The surface covered by this binder was mostly helical: the nonpolar face of one helix, part of a second near the C-terminus, and neighbouring loops bearing acidic side chains. It belonged to a DUF2007 domain-containing protein from Capnocytophaga, and the binder was a nanobody. Every structure and binding outcome here was a prediction, with no measured affinity behind it.

Target sequence: MKTELKKLYEGDLSTVTLLKAALEAVEITPIVKDPMASATIAGYGALGGAQQVFVFEDQWEQATTILRELNLNEG

Starting nanobody: QVQLQESGGGLVQPGGSLRLSCAASGSISSANTRGWYRQDPGKGRELVALIGIRGFLIYAGSVKGRFTISRDNAKNTVYLEMSSLKPEDTAVYYCNAFSQYGGSPGEQFWGQGTQVTVSS

Computed backbone of the complex, before any changes:
Amino acid sequence: MKTELKKLYEGDLSTVTLLKAALEAVEITPIVKDPMASATIAGYGALGGAQQVFVFEDQWEQATTILRELNLNEG
Amino acid sequence: QVQLQESGGGLVQPGGSLRLSCAASGSISSANTRGWYRQDPGKGRELVALIGIRGFLIYAGSVKGRFTISRDNAKNTVYLEMSSLKPEDTAVYYCNAFSQYGGSPGEQFWGQGTQVTVSS
């Protein structure tokens, strides 16, 4: 059986930082991706952009509960 | 400009109790998420507890059942009641406020921190 990563949220760095802290408090370690840093477009190395937060499928129910409690929408 | 001020830290023996307070001033909205974080030297800052405007509560597993976060909206103050303190609770404790106004991005505001030391 394969455990898939699912995108939980996409948003600004400050909001993702809060979400990551909340998930870690309940022992979920999310995978956070910065597509802009990975793509390296026009030399914008430090450009603030949307951050993507992923969790494994078996963490989904608890993670989405955290989103709701923080009053955040799926991105 | 939002300002957060912690108080109540100190030295306590294992098994003891402390109450931390965090008063907020400035243009902070009462419709924000408030919290406590802590940091050991050489480690990242970890979440201890969060409380939202609707009353949701999140605690780190390591403090659940021992710590209680609460807020007094009339005083714009958040509290952390700490009991059954352990040496591993030793850290600088920072209070936090998170606000997201219409549109983005969200903003976090931090206090200067208060030291809690649990040692016999």

Numbering runs sequentially along each chain rather than by an antibody scheme. Each step mutated the template, meaning the best design so far, and was compared with it.

Step 1 made R54T in CDR2, where the arginine had hydrogen-bonded to the backbone of target R68. The model suggested poorer binding. The variant could not be placed reliably, so its contacts were unknown, though threonine may have been too short to reach that edge of the site.

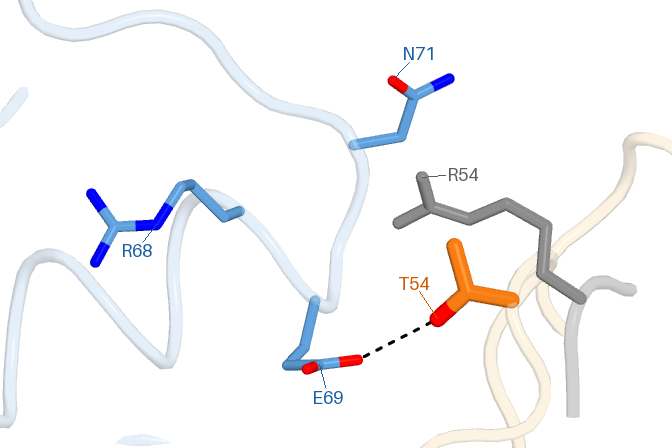
R54T near target R68, E69 and N71, with the old side chain in gray, the new one in orange and target residues in blue. Dashes in these pictures mark polar contacts in a single prediction; only those that persist from model to model count as bonds in the text.

Step 2 combined Q100I and G106D in CDR3. The glutamine had grazed target D12, T15 and L72, while the glycine's backbone had hydrogen-bonded to target D12 and S14. Given this pair, the model expected greatly diminished binding. No trustworthy pose emerged. An aspartate could have repelled D12, but the two mutations' effects could not be separated.

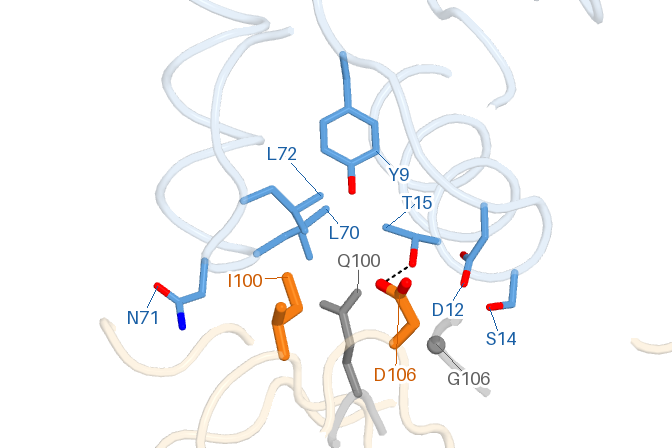
Q100I and G106D among target residues including D12, S14, T15 and L72.

Step 3 made Q108W in CDR3, replacing a glutamine hydrogen-bonded to the backbone of target S14. With tryptophan present, the binder's grip was predicted to hold about steady. The bond survived and the ring lay against target S14, T17 and L18, but this extra contact earned no clear benefit, and the mutation was not kept.

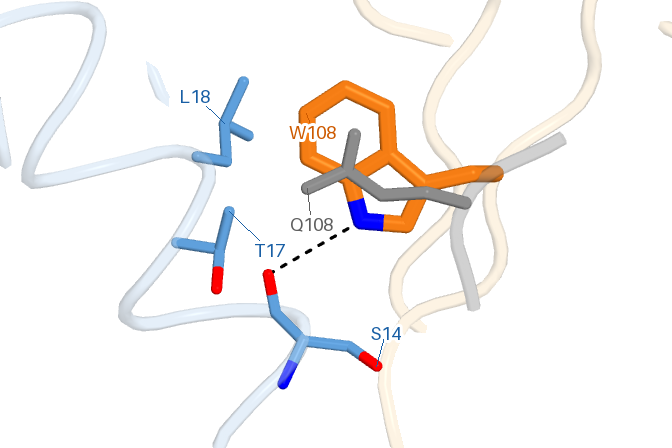
Q108W beside target S14, T17 and L18.

Step 4 made F98M in CDR3, where the phenylalanine had rested against target T15 and L18. This was computed to reduce affinity, and the variant's placement was uncertain. Methionine is also nonpolar, so the loss hinted that the broad, rigid shape of the ring mattered.

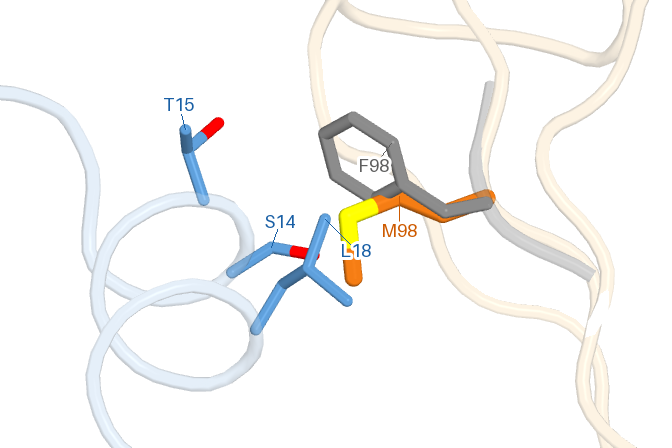
F98M laid onto the earlier design's pose, near target S14, T15 and L18.

Step 5 paired L50D in CDR2 with F98N. Both old residues had contacted target L18, and the phenylalanine also T15. The variant was a far worse predicted binder than the template, with no dependable pose. Polar groups are costly to bury against a leucine, which could explain the result without singling out either mutation.

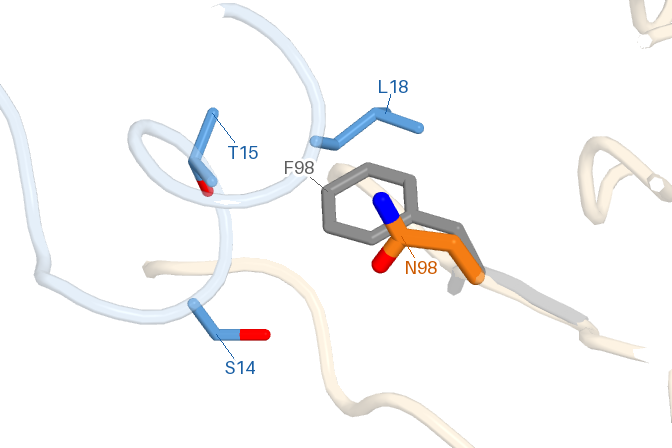
F98N laid onto the earlier design's pose, near target S14, T15 and L18.

Step 6 made E107K, at a CDR3 position that had only brushed target S14. The prediction suggested essentially unchanged binding. The lysine stayed just as peripheral, so reversing the charge probably mattered little there. The template kept its glutamate.

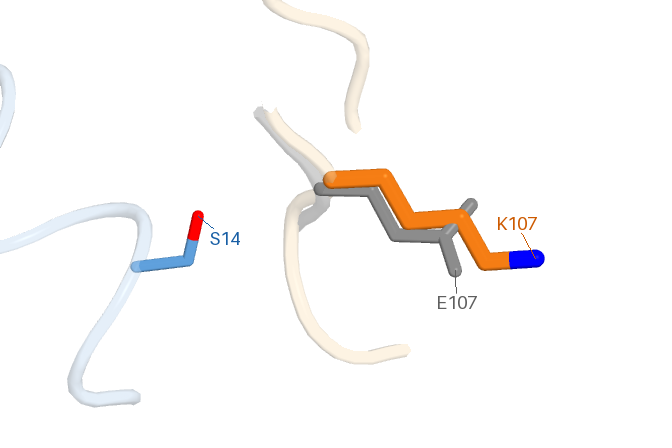
E107K near target S14.

Step 7 made F56H in CDR2, where the ring had leaned on target E69. Given histidine, the model expected binding to be about unaltered. It kept that contact and added a backbone hydrogen bond to E69. Elsewhere, binder F98 reached target L72, while binder R54 sat near the like charge of target R68. These shifts may have offset one another, and F56H was not adopted.

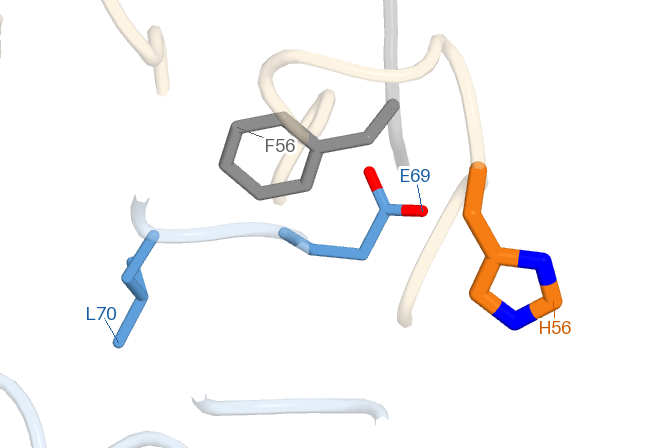
F56H beside target E69 and L70.

Step 8 joined Y59N in CDR2 with F98D. The tyrosine had skimmed target A25, and the phenylalanine had covered target T15 and L18. With both mutations present, the binder's hold was predicted to loosen, and the model settled on no clear pose. Losing the ring again was a plausible cause, although Y59N may have contributed.

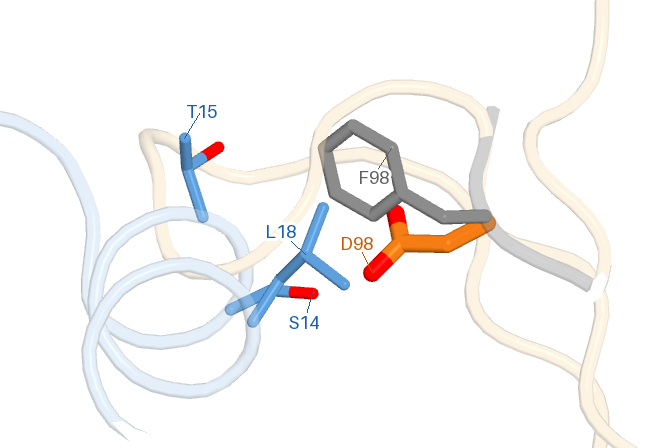
F98D laid onto the earlier design's pose, near target S14, T15 and L18.

Step 9 made F56W, replacing the phenylalanine against target E69. The change was roughly neutral for computed affinity. Tryptophan made the same contact, suggesting that this position accepted rings of different sizes without preferring any. F56 stayed.

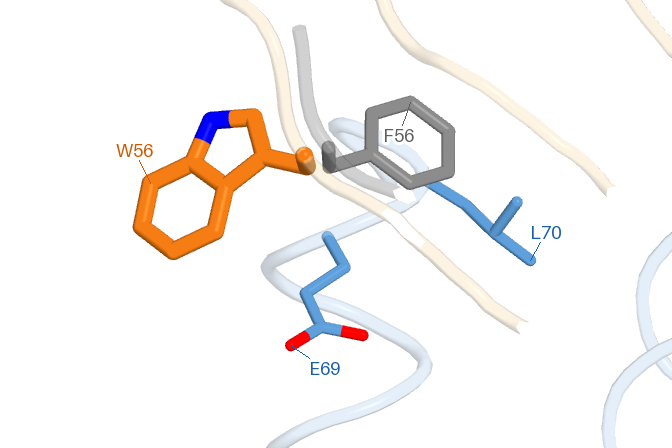
F56W beside target E69 and L70.

Step 10 made G106M, at the glycine whose backbone bonded to target D12 and S14. The variant was a worse predicted binder than the template and could not be positioned with confidence. Methionine carries no charge, so the likely trouble was bulk, or the loss of a backbone shape that glycine adopts easily.

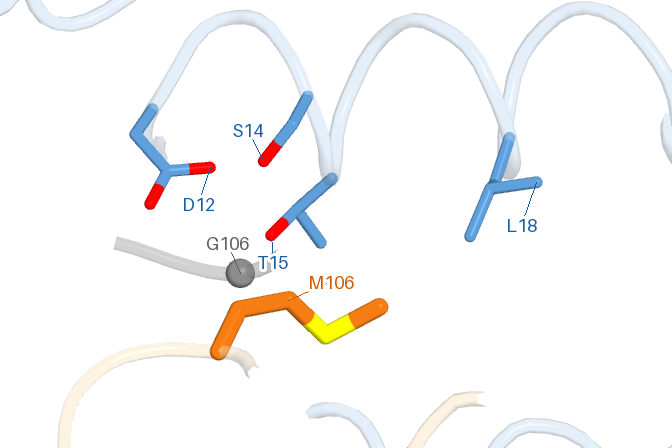
G106M near target D12, S14, T15 and L18.

Step 11 made Q100K, at the glutamine in faint contact with target D12, T15 and L72. The model suggested better binding. The lysine formed a salt bridge with D12 and settled against T15 and L72. It probably suited this spot because its charged tip could meet the acid while its hydrocarbon stem covered the neighbours. Q100K entered the template.

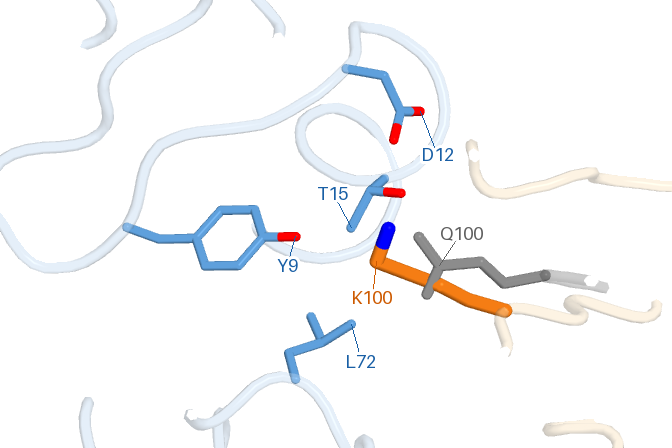
Q100K among target Y9, D12, T15 and L72.

Step 12 made I58L in CDR2, where the isoleucine had sat against target A22. Given leucine, the model expected improved binding. The new side chain touched both A22 and target V26, while binder L50 moved its contact from target L18 to L70. Leucine branches farther from the backbone than isoleucine, which may have fitted this nonpolar patch better. I58L was carried forward.

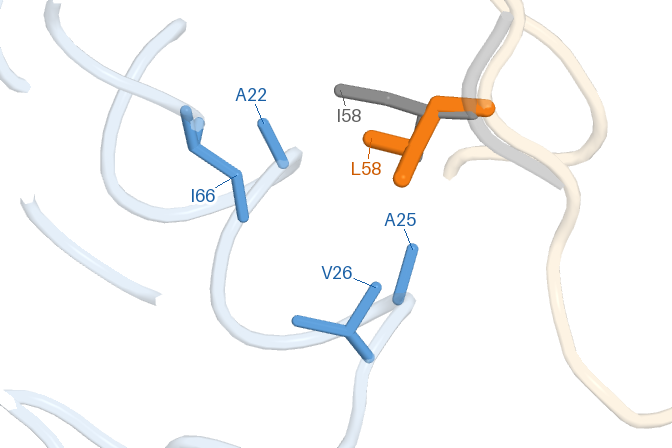
I58L among target A22, A25, V26 and I66.

Step 13 made G106V. In this template, the glycine's backbone bonded to target T15 as well as D12 and S14. With valine present, the binder's hold was predicted to loosen sharply. Valine only grazed target Y9, T15 and L72, and the backbone bonds vanished. So did the salt bridge from binder K100, the hydrogen bond from R54 and the contact of L50 with target L70. A branched side chain apparently could not fit without dislodging the loop.

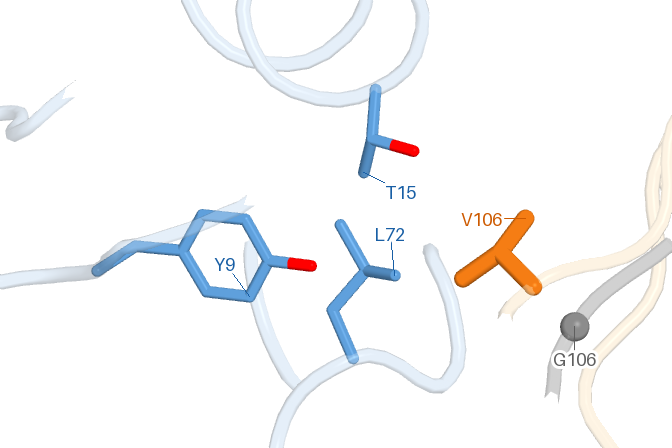
G106V near target Y9, T15 and L72, with the old binder laid onto the new pose.

Step 14 made Q108H, at the glutamine bonded to the backbone of target S14. This was about neutral for predicted affinity. Histidine preserved the bond and touched target S14 and L18; binder F98 also reached S14, while G106 lost its bond to target T15. As with tryptophan, added contact brought no clear gain, and Q108 remained.

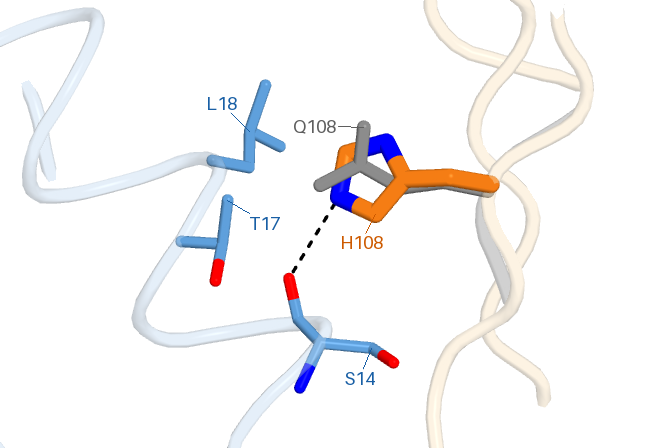
Q108H beside target S14, T17 and L18.

Step 15 combined T33V in CDR1 with G52T in CDR2. The threonine had lightly touched target L70, and the glycine had made no lasting contact. The variant was a better predicted binder than the template. V33 lay against target L18 and T52 against L70, although binder R54 lost its bond to target R68 and G106 its bond to target T15. Fuller coverage of the two leucines probably outweighed those losses. Neither mutation could be credited alone, and both joined the template.

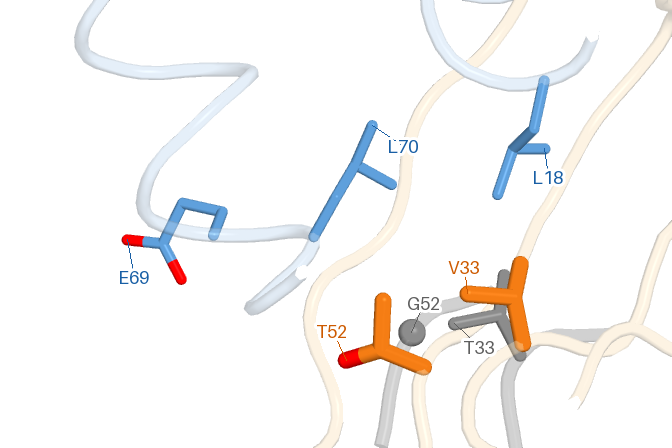
T33V and G52T near target L18, E69 and L70.

Step 16 made L58E, replacing a leucine that by then nestled among target A22, V26 and I66. The model suggested much poorer binding. The pose shifted, leaving the glutamate against target T17 and breaking a backbone-to-backbone hydrogen bond between binder G61 and target A25. The nonpolar patch probably could not compensate a charged group for the water it would have to shed.

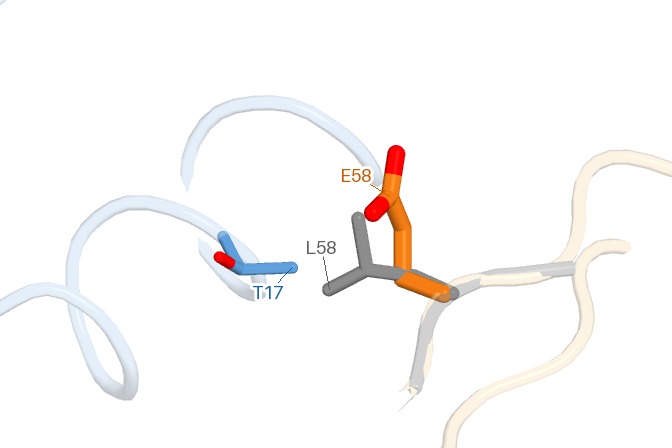
L58E near target T17, with the old binder laid onto the new pose.

Step 17 made G106E, at the glycine still bonded to target D12 and S14. Given glutamate, the model expected diminished binding. It hydrogen-bonded to target T15 but lay close to the negative D12. Binder F98 gained contact with target S14, whereas K100 and P105 lost their hold on D12 and Q108 its bond to S14. Repulsion may have contributed, but uncharged replacements had also fared poorly, so the common problem seemed to be having a side chain at all.

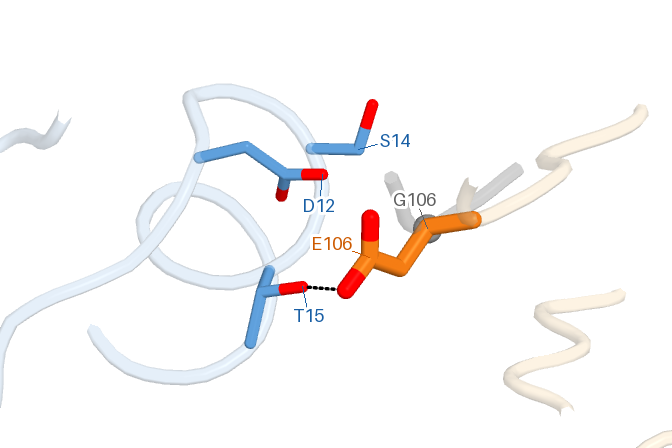
G106E near target D12, S14 and T15.

Step 18 made Q108H on the newer template, whose glutamine still bonded to the backbone of target S14. With histidine present, the predicted grip held roughly steady. The bond persisted and the ring met target S14 and L18, while binder F98 gained contact with S14 and L58 lost target I66. Keeping the bond may have mattered more than which residue supplied it. The mutation was set aside.

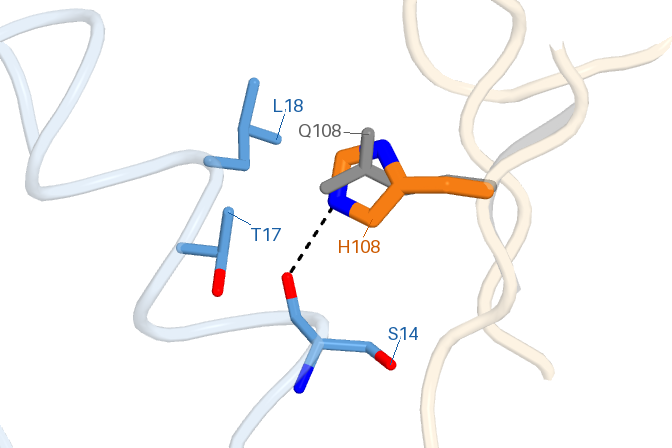
Q108H in the newer template, beside target S14, T17 and L18.

Step 19 made R34T in CDR1, where the arginine had no consistent contact with the target. The change was approximately neutral for computed affinity. Threonine did not engage the target either, which probably explained the indifference, and R34 was retained.

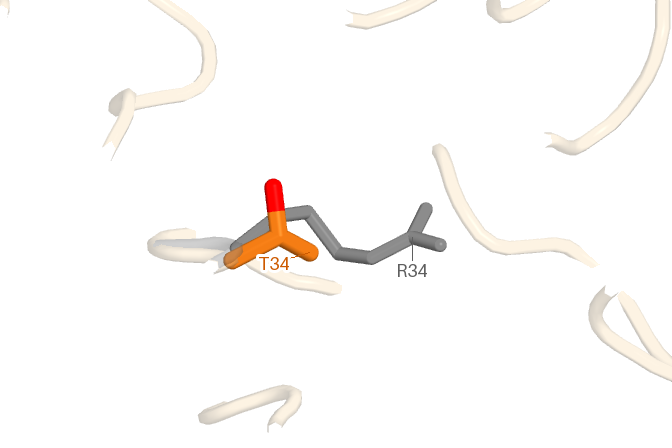
R34T, with no target residue close enough to be drawn.

The best design overall was the template from step 15, carrying T33V, G52T, I58L and Q100K. It was predicted to bind far better than the starting nanobody, although confidence in its modelled interface was only moderate.

Final nanobody: QVQLQESGGGLVQPGGSLRLSCAASGSISSANVRGWYRQDPGKGRELVALITIRGFLLYAGSVKGRFTISRDNAKNTVYLEMSSLKPEDTAVYYCNAFSKYGGSPGEQFWGQGTQVTVSS

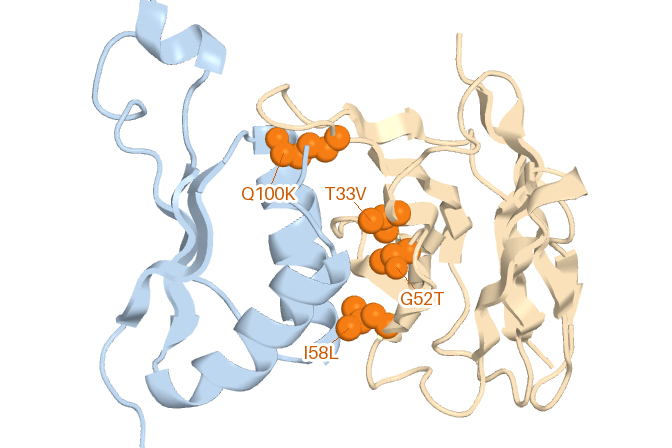
The whole final complex, with the target in pale blue, the binder in pale orange and side chains that differ from the start as orange spheres.

Overall, the predictions favored close, largely nonpolar coverage of the target's helices. That meant phenylalanine at binder position 98 over target T15, L18 and L72, and leucine at 58 against target A22, V26 and I66. Compact side chains at 33 and 52, tested only together, joined L50 in covering target L18 and L70. The framework's Y37, L47, A60 and G61 lay along target A21, A22 and A25, though they were never varied.

Around target D12 and S14, the predictions favored lysine at binder position 100 for the salt bridge and glycine at 106 for a close backbone approach. Arginine was preferred to threonine at 54 in the starting design, although its hydrogen bond later proved dispensable. Position 56 accepted each ring tried, 108 accepted residues that kept the bond to S14, and 34 and 107 tolerated their substitutions. What the predictions disfavored was any replacement tried for G106, loss of the ring at 98, and charge against the nonpolar helical face, most clearly at 58.